# Editing a nanobody against a firefly odorant-binding protein

The starting design is a 118-residue nanobody (VHH) modelled against a mostly helical patch of general odorant-binding protein 99a-like from Photinus pyralis. All structures and binding effects here are computed and would need confirming by experiment.

Target sequence: MKNFILLSVVFCTSSAFRFIVNPLYAKSWDAMLDVHREECILESGVNRIEATTSVLTMNLPEDPQFKCFAKCVFQKWGFYDPITNSIDVDKITNSVMGVQKSVVEECFQQYINEVNQCEKVFSVVTCAISKLQSSLI

Starting design: EVQLQESGGGLVQAGGSLRLSCAASGSISDILLSGWYRQAPGKQREVVAVIYSNGSTDYVDSVKGRFTISRDNAKNTVYLQMNSLKPEDTAVYYCNVLSATTGLAKEWGKGTLVTVSS

In silico complex, binder last:
């Protein structure tokens, strides 16, 4: 008799972007996120654990609520204008630690035609972190 | 608005020490963290060390164990003690603060030049 139990080791609860950056940057970004965290949890309906742990661990979930949470935070900081569906590259670059203007410009242009506001903000964020990762150690 | 003034730079031999000071003035409530940055010729400005409002600190790997960031809240001053200096530490050093209202302060200071000779 043999008991073949196929053990699926599952990290997959949902798709997520995982990045490795120096905790110095991640903590600074989480500190900015924290200014608006509670308001944006209420607005987006995001899972509170995702909203409190994602940036510190650099494990960004891809569920719609988290994307809208990110959009809400960007909007509260004045980084995203929902009327024009656009980001303020200069404001982000001048306000956020470790961000390079050329990278944000490139990522914004890559998603210039994205009409979903939450998807646009999230895609620009993950694009930018991916391109900056080597300079963020 | 917050205004920042760096001081304490100079010429030092490799293995030497310097202490940088960052005086902050203006409205400085709601500071989330303070940091030291440096810009070497031809390079991007990079963060070196940060101190958070709760007193915890973080450093980039290249300066860990050699540099110490500290803060005097009564004087609104942040320091960077730089020991065991190397020629690779040669840069203009800047400070900045992360505000809960604006993020980084919009106006960087003039910085303070640190030159490390071999």
């Amino acid at each position: 008799m043999k008991n073949f139990i196929l053990l699926s080791v599952v990290f997959c609860t949902s798709s997520a972007f995982r990045f490795i950056v120096n905790p110095l940057y991640a903590k600074s970004w989480d500190a900015m996120l924290d200014v608006h965290r509670e308001e944006c949890i209420l607005e987006s309906g995001v899972n509170r654990i995702e909203a409190t742990t994602s940036v510190l661990t650099m494990n960004l979930p891809e569920d719609p609520q988290f994307k809208c949470f990110a959009k809400c935070v960007f909007q509260k900081w004045g980084f995203y204008d929902p009327i024009t569906n656009s980001i303020d590259v200069d404001k982000i670059t001048n306000s956020v630690m470790g961000v390079q203007k050329s990278v944000v410009e490139e990522c914004f242009q890559q998603y210039i035609n994205e009409v979903n506001q939450c998807e646009k903000v999230f895609s620009v964020v993950t694009c930018a972190i991916s391109k900056l990762q080597s300079s963020l150690i | 608005e917050v205004q920042l003034q760096e001081s304490g730079g100079g010429l030092v031999q490799a293995g030497g020490s310097l202490r940088l000071s960052c005086a902050a003035s203006g409205s400085i409530s709601d500071i989330l963290l303070s940091g030291w940055y440096r810009q070497a010729p031809g390079k991007q400005r990079e963060v070196v060390a940060v101190i958070y409002s709760n007193g915890s600190t973080d450093y980039v790997d290249s300066v860990k164990g050699r540099f110490t960031i500290s803060r005097d809240n009564a004087k609104n001053t942040v320091y960077l003690q730089m020991n065991s200096l190397k020629p690779e530490d040669t840069a203009v050093y800047y400070c900045n603060v992360l505000s809960a209202t604006t993020g980084l302060a919009k106006e960087w200071g003039k910085g303070t030049l640190v030159t490390v000779s071999s």

Residues are numbered sequentially along each chain, without an antibody scheme. The binder's framework residues Y37 and V47, with V50 of the CDR2 loop, cover a hydrophobic patch formed by target L24, Y25 and M97. Also in CDR2, Y52 and D58 meet target L24 and K27. In CDR1, L32 rests on target A31 and L33 on target S28. In CDR3, L98 lies against target S28 and M32, while T102 and L104 hydrogen-bond to target S95.

## T102M/G103V

In CDR3, the T102 backbone bonds to target S95, and G103 grazes target M32, W77 and S95. What does T102M/G103V do to affinity?

It lowers predicted affinity sharply, and no reliable pose emerges. Two larger side chains may crowd the loop, though their effects cannot be separated. The start remains the running best.

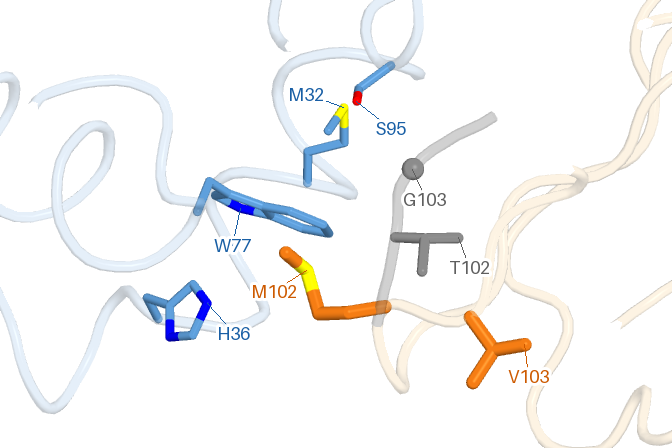
T102M/G103V laid onto the earlier pose near target M32, W77 and S95, with old side chains gray, new ones orange and target residues blue. Each close-up shows one of several predicted models, with close polar atoms joined by dashes; some don't hold up in repeat predictions, and the text doesn't count them.

## G103T/L104F

Next to the lightly engaged G103, binder L104 rests on target S95 and shares a backbone-to-backbone hydrogen bond with it. Does G103T/L104F favour binding or disfavour it?

The prediction strongly disfavours it, and the pair is dropped. The binder cannot be placed with confidence, perhaps because a branched threonine or an aromatic ring fits poorly here.

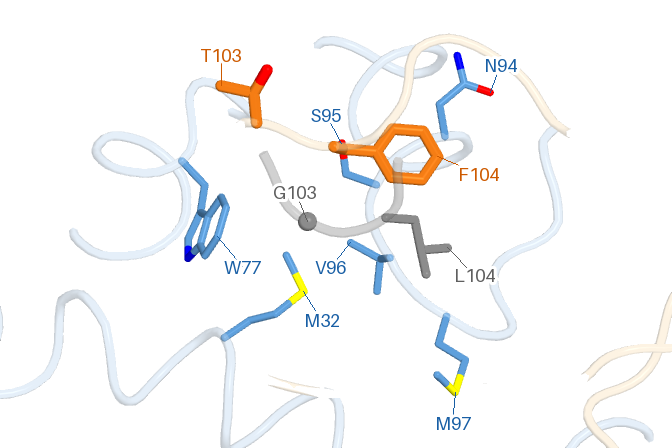
G103T/L104F laid onto the earlier pose near target M32, W77, S95 and M97.

## T102N

Binder T102 reaches target S95 through its backbone. Does T102N cost anything in binding?

No, predicted binding holds about level, and the running best is unchanged. N102 has no steady contact, and binder L104 also loses its bond to target S95. Binder L32 moves from target A31 to W77, while binder Y52 gains packing and a hydrogen bond with target S28, which may offset the losses.

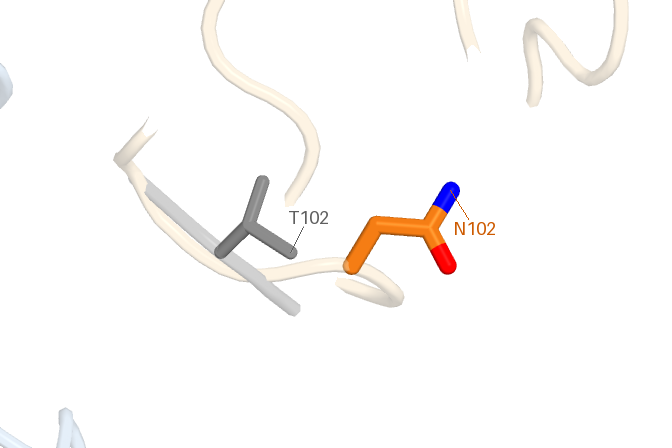
T102N, with the old binder laid onto the new pose and no target residue close enough to draw.

## L98S/L104I

In CDR3, L98 lies against target S28 and M32, and L104 holds target S95. How is the effect of L98S/L104I best characterised?

Very unfavourable: modelled binding suffers, the pose is uncertain, and neither edit is kept. Serine gives up hydrophobic surface and isoleucine branches close to a bonded backbone, so either could be responsible.

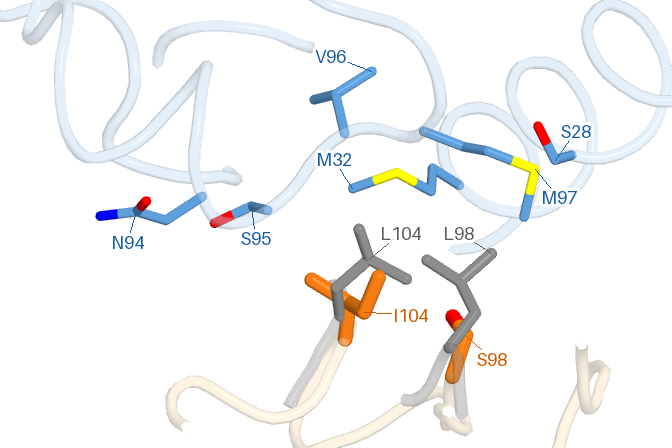
L98S/L104I laid onto the earlier pose near target S28, M32 and S95.

## D58Q

D58 in CDR2 touches target L24 and forms a salt bridge with target K27. What happens to binding if D58Q is introduced?

Computed binding decreases steeply, with no dependable pose, so aspartate stays. Glutamine is longer and neutral, suggesting that the charge pairing with the lysine matters.

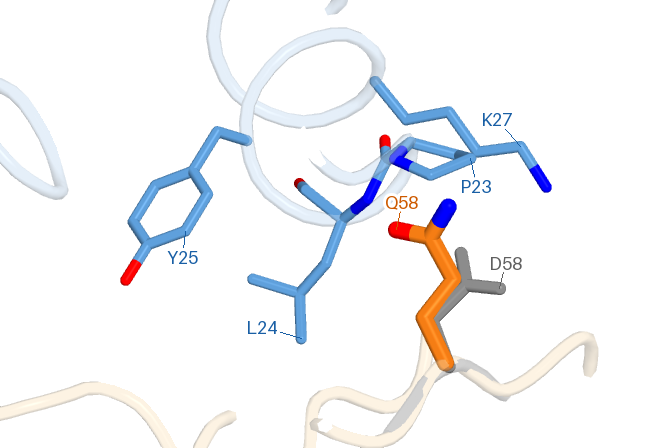
D58Q laid onto the earlier pose near target L24 and K27.

## L32W

L32 in CDR1 sits against A31 on a target helix. Is L32W likely to strengthen binding?

No, it is predicted to weaken it greatly and is discarded. No convincing pose is found, and the indole ring may simply be too large to lie against this helix.

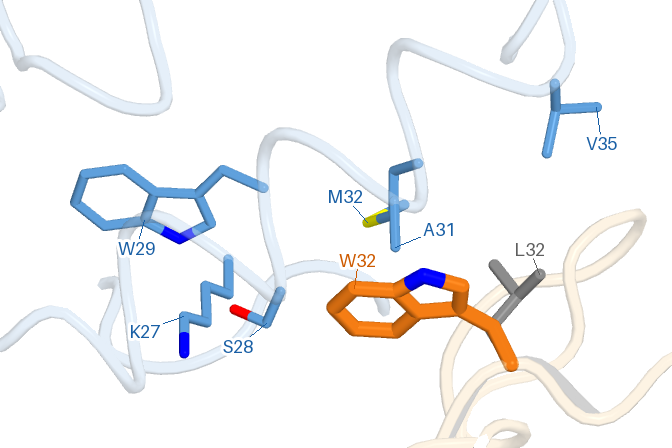
L32W laid onto the earlier pose near target S28, A31, M32 and V35.

## D58N/Y59S

Binder D58 pairs with target K27, while its neighbour Y59 only brushes target N22 and L24. What does D58N/Y59S do to affinity?

It lowers expected affinity considerably and leaves the pose unresolved, so the start is retained. Asparagine keeps roughly aspartate's shape without its charge, again pointing to the salt bridge, although Y59S may contribute.

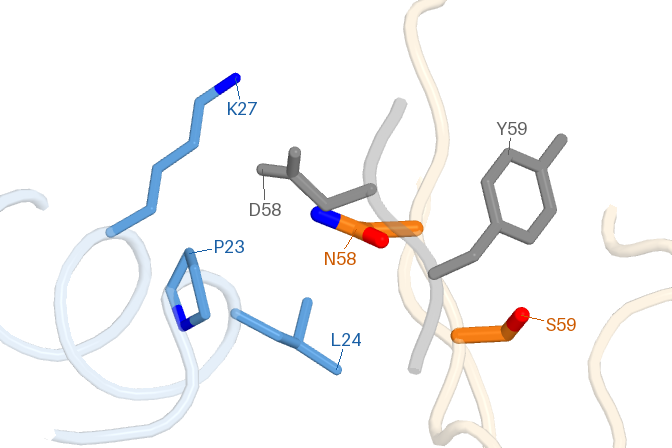
D58N/Y59S near target P23, L24 and K27.

## Y52F

Y52 in CDR2 leans on target K27 and hydrogen-bonds to the backbone of target L24. Does Y52F favour binding or disfavour it?

It strongly favours predicted binding, and this becomes the running best. F52 lacks the hydrogen bond but lies against target K27 and S28. The binder's Y59 backbone now bonds to target N22 and its D61 touches target I137, while its Y37 loses contact with target M97.

A partly buried hydroxyl has to repay the cost of shedding water. Removing it may spare that cost and let the ring settle more comfortably on the helix.

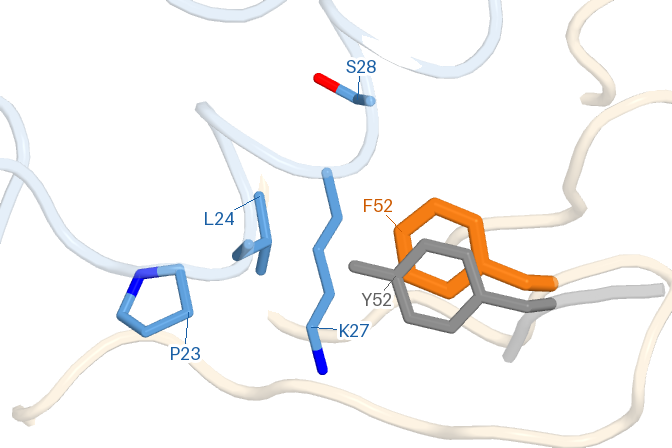
Y52F near target L24, K27 and S28.

## A100R/K106P

In CDR3, A100 skims target V35 and W77, and K106 has no lasting target contact. Does A100R/K106P cost anything in binding?

No, it gains predicted binding, and both edits join Y52F in the running best. R100 rests on target V35, binder L98 picks up contact with target S28, and P106 makes no steady contact. Arginine's long hydrocarbon stem may supply packing that alanine cannot, or proline may stiffen the loop. Neither edit is tested alone.

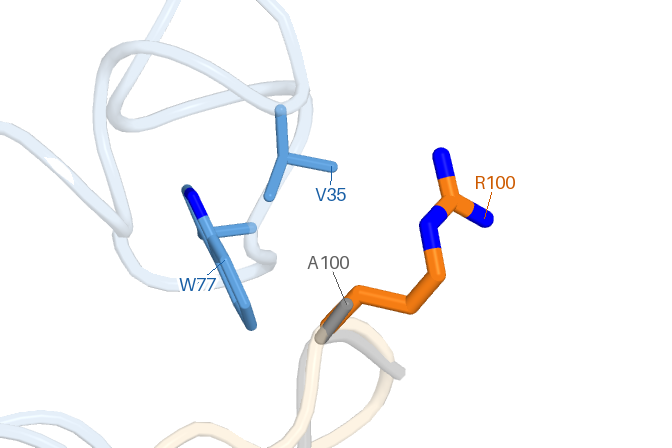
A100R near target V35 and W77.

## T102S/L104P

Binder T102 and L104 both bond to target S95, and L104 now also touches target M97. What sort of effect does T102S/L104P have?

A very unfavourable one for computed binding, so it is set aside. S102 has no stable contact, and P104 touches target N94 and S95 without a hydrogen bond. Proline lacks a backbone NH and restricts the chain's shape, which probably loosens the loop's hold.

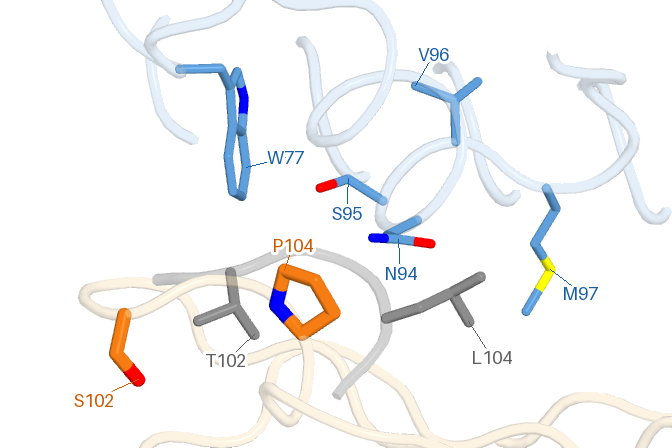
T102S/L104P near target W77, N94, S95 and M97.

## T101S/L104P

Binder T101 just reaches target W77, while L104 engages target S95 and M97. What happens to binding with T101S/L104P?

Predicted binding decreases, and the running best stands. S101 makes no consistent contact, P104 keeps only packing against target S95, and binder T102 loses its bond there. Since T101 touches so little, proline is the likelier cause.

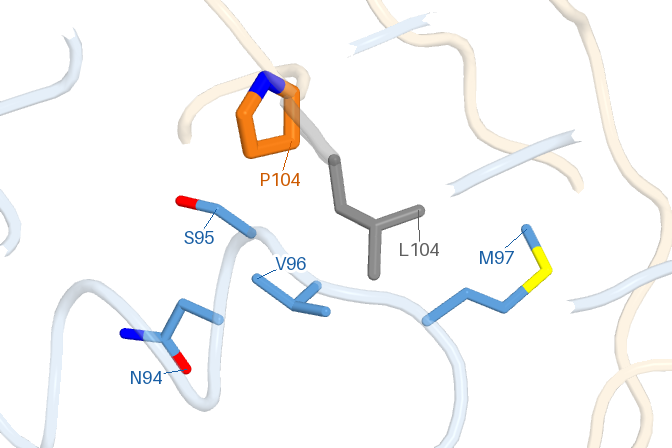
L104P near target N94, S95, V96 and M97.

## G103I/L104P

Binder G103 lies lightly against target M32, W77 and S95, beside L104's contacts with target S95 and M97. Is G103I/L104P likely to strengthen binding?

No, modelled binding is far weaker, and the pair is rejected. I103 presses on target M32 and W77, but P104 moves to target K91 and both hydrogen bonds to S95 disappear. The added hydrophobic contact apparently cannot repay the disturbance to the loop.

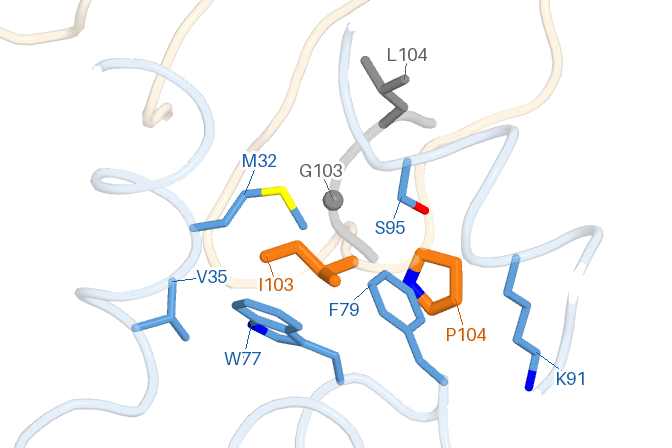
G103I/L104P near target M32, W77, K91 and S95, with the old binder laid onto the new pose.

## V50M/L98R

V50 in CDR2 covers target L24 and M97, and L98 in CDR3 covers target S28 and M32. What does V50M/L98R do to affinity?

It lowers computed affinity greatly and is not carried forward. M50 adds target S28, while R98 keeps target M32 and bonds to the S95 backbone. However, the pose shifts, and binder L33, R100 and T102 lose their contacts with target S28, V35 and S95, respectively. One or both longer side chains may push the binder out of place.

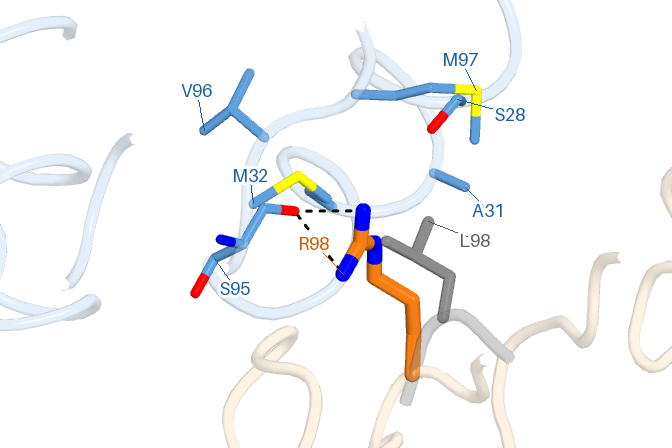
L98R near target S28, M32 and S95.

## T102S/G103I

Binder T102 bonds to target S95, and G103 makes glancing contact with target M32, W77 and S95. Does T102S/G103I favour binding or disfavour it?

It heavily disfavours predicted binding, so neither edit stays. I103 meets target K91 and S95, S102 has no steady partner, and binder L104 loses its backbone bond. The loop may depend on glycine's small size or flexibility, though serine could share the blame.

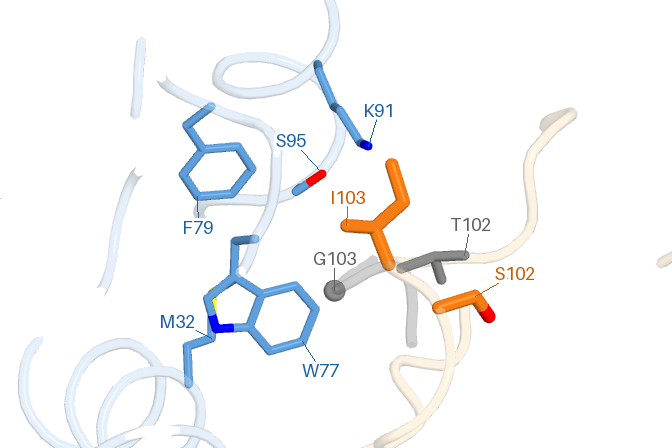
T102S/G103I near target M32, W77, K91 and S95.

## L104P

Binder L104 combines a backbone bond to target S95 with packing against S95 and M97. Does L104P alone cost anything?

Yes, predicted binding drops, and leucine is kept. P104 touches target N94 and S95, but the M97 contact and both bonds to S95 go, and binder L98 leaves target S28. Proline is therefore enough to do harm, and the larger losses alongside T102S or G103I suggest that those edits add their own.

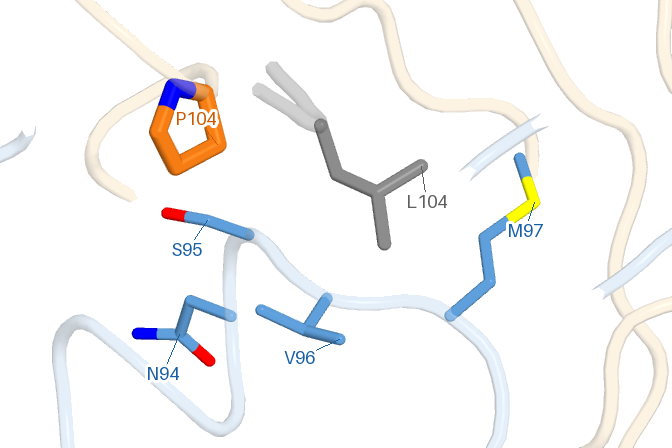
L104P beside target N94, S95 and M97.

## G103L

Binder G103 scarcely contacts target M32, W77 and S95. How does G103L affect binding?

Very unfavourably in the prediction, so glycine remains. L103 lies on target W77 and makes its own backbone bond to target S95, while binder T102 and L104 lose theirs. This single edit supports the idea that a bulky side chain here rearranges the loop.

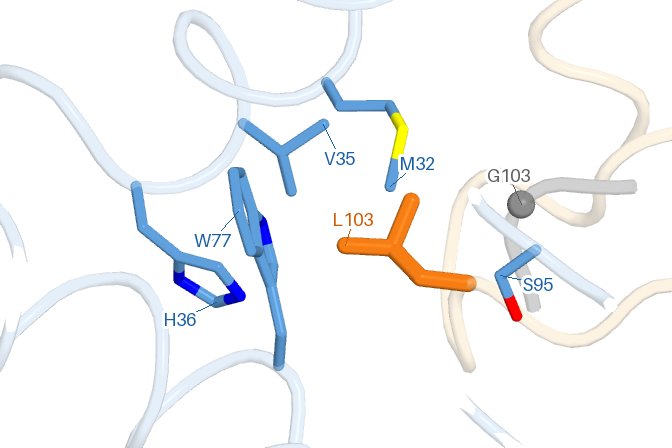
G103L near target M32, V35, W77 and S95.

## L32F

In the running best, L32 of CDR1 touches both A31 and V35 of the target. What happens to binding if L32F is introduced?

Expected binding decreases sharply, and the edit is dropped. F32 keeps target A31 but loses V35. As with tryptophan, a rigid ring may fit less well than leucine, though this small contact change hardly explains so large a loss.

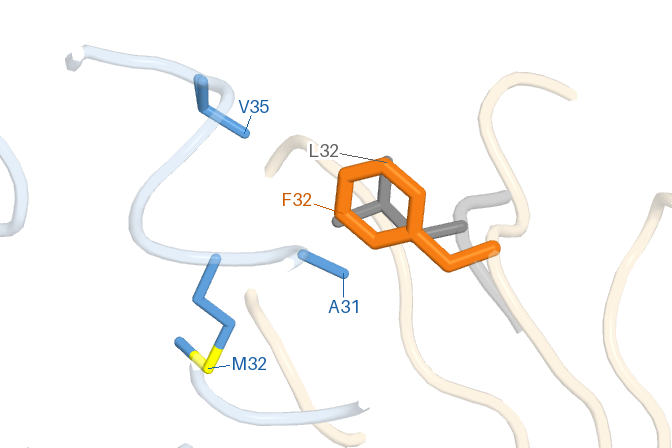
L32F near target A31, M32 and V35.

## Y52F/A100R/K106P

The best design overall carries Y52F/A100R/K106P and is predicted to bind far better than the start. Its interface is modelled with confidence and again includes binder Y37 against target M97.

Final design: EVQLQESGGGLVQAGGSLRLSCAASGSISDILLSGWYRQAPGKQREVVAVIFSNGSTDYVDSVKGRFTISRDNAKNTVYLQMNSLKPEDTAVYYCNVLSRTTGLAPEWGKGTLVTVSS

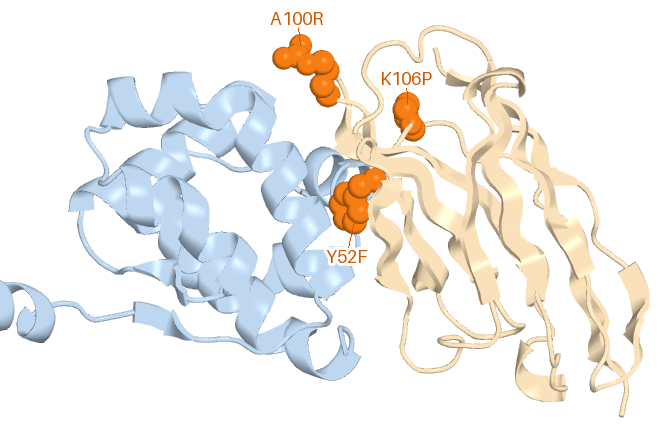
The whole final complex, with the target pale blue, the binder pale orange and the side chains of Y52F/A100R/K106P as orange spheres.

## What does this target want from a binder?

The predictions favour hydrophobic cover of target L24, Y25 and M97 by binder Y37, V47 and V50, with leucines at binder positions 32, 33 and 98 along the helix from target S28 to V35. Around target K27, they favour phenylalanine at binder position 52, the clearest single gain, and a negatively charged aspartate at 58.

In CDR3, they favour R100 against target V35 together with P106, supported only as a pair. They also favour T102, G103 and L104, which present the loop's backbone to target S95, although asparagine at 102 is tolerated in the starting design.

They disfavour aromatic rings at binder position 32, neutral amides at 58, bulk at 103 and proline at 104. Serine or arginine at 98 also fares poorly, though only tested with other edits. New contacts tend not to help predicted binding when they displace the ones that seat the binder.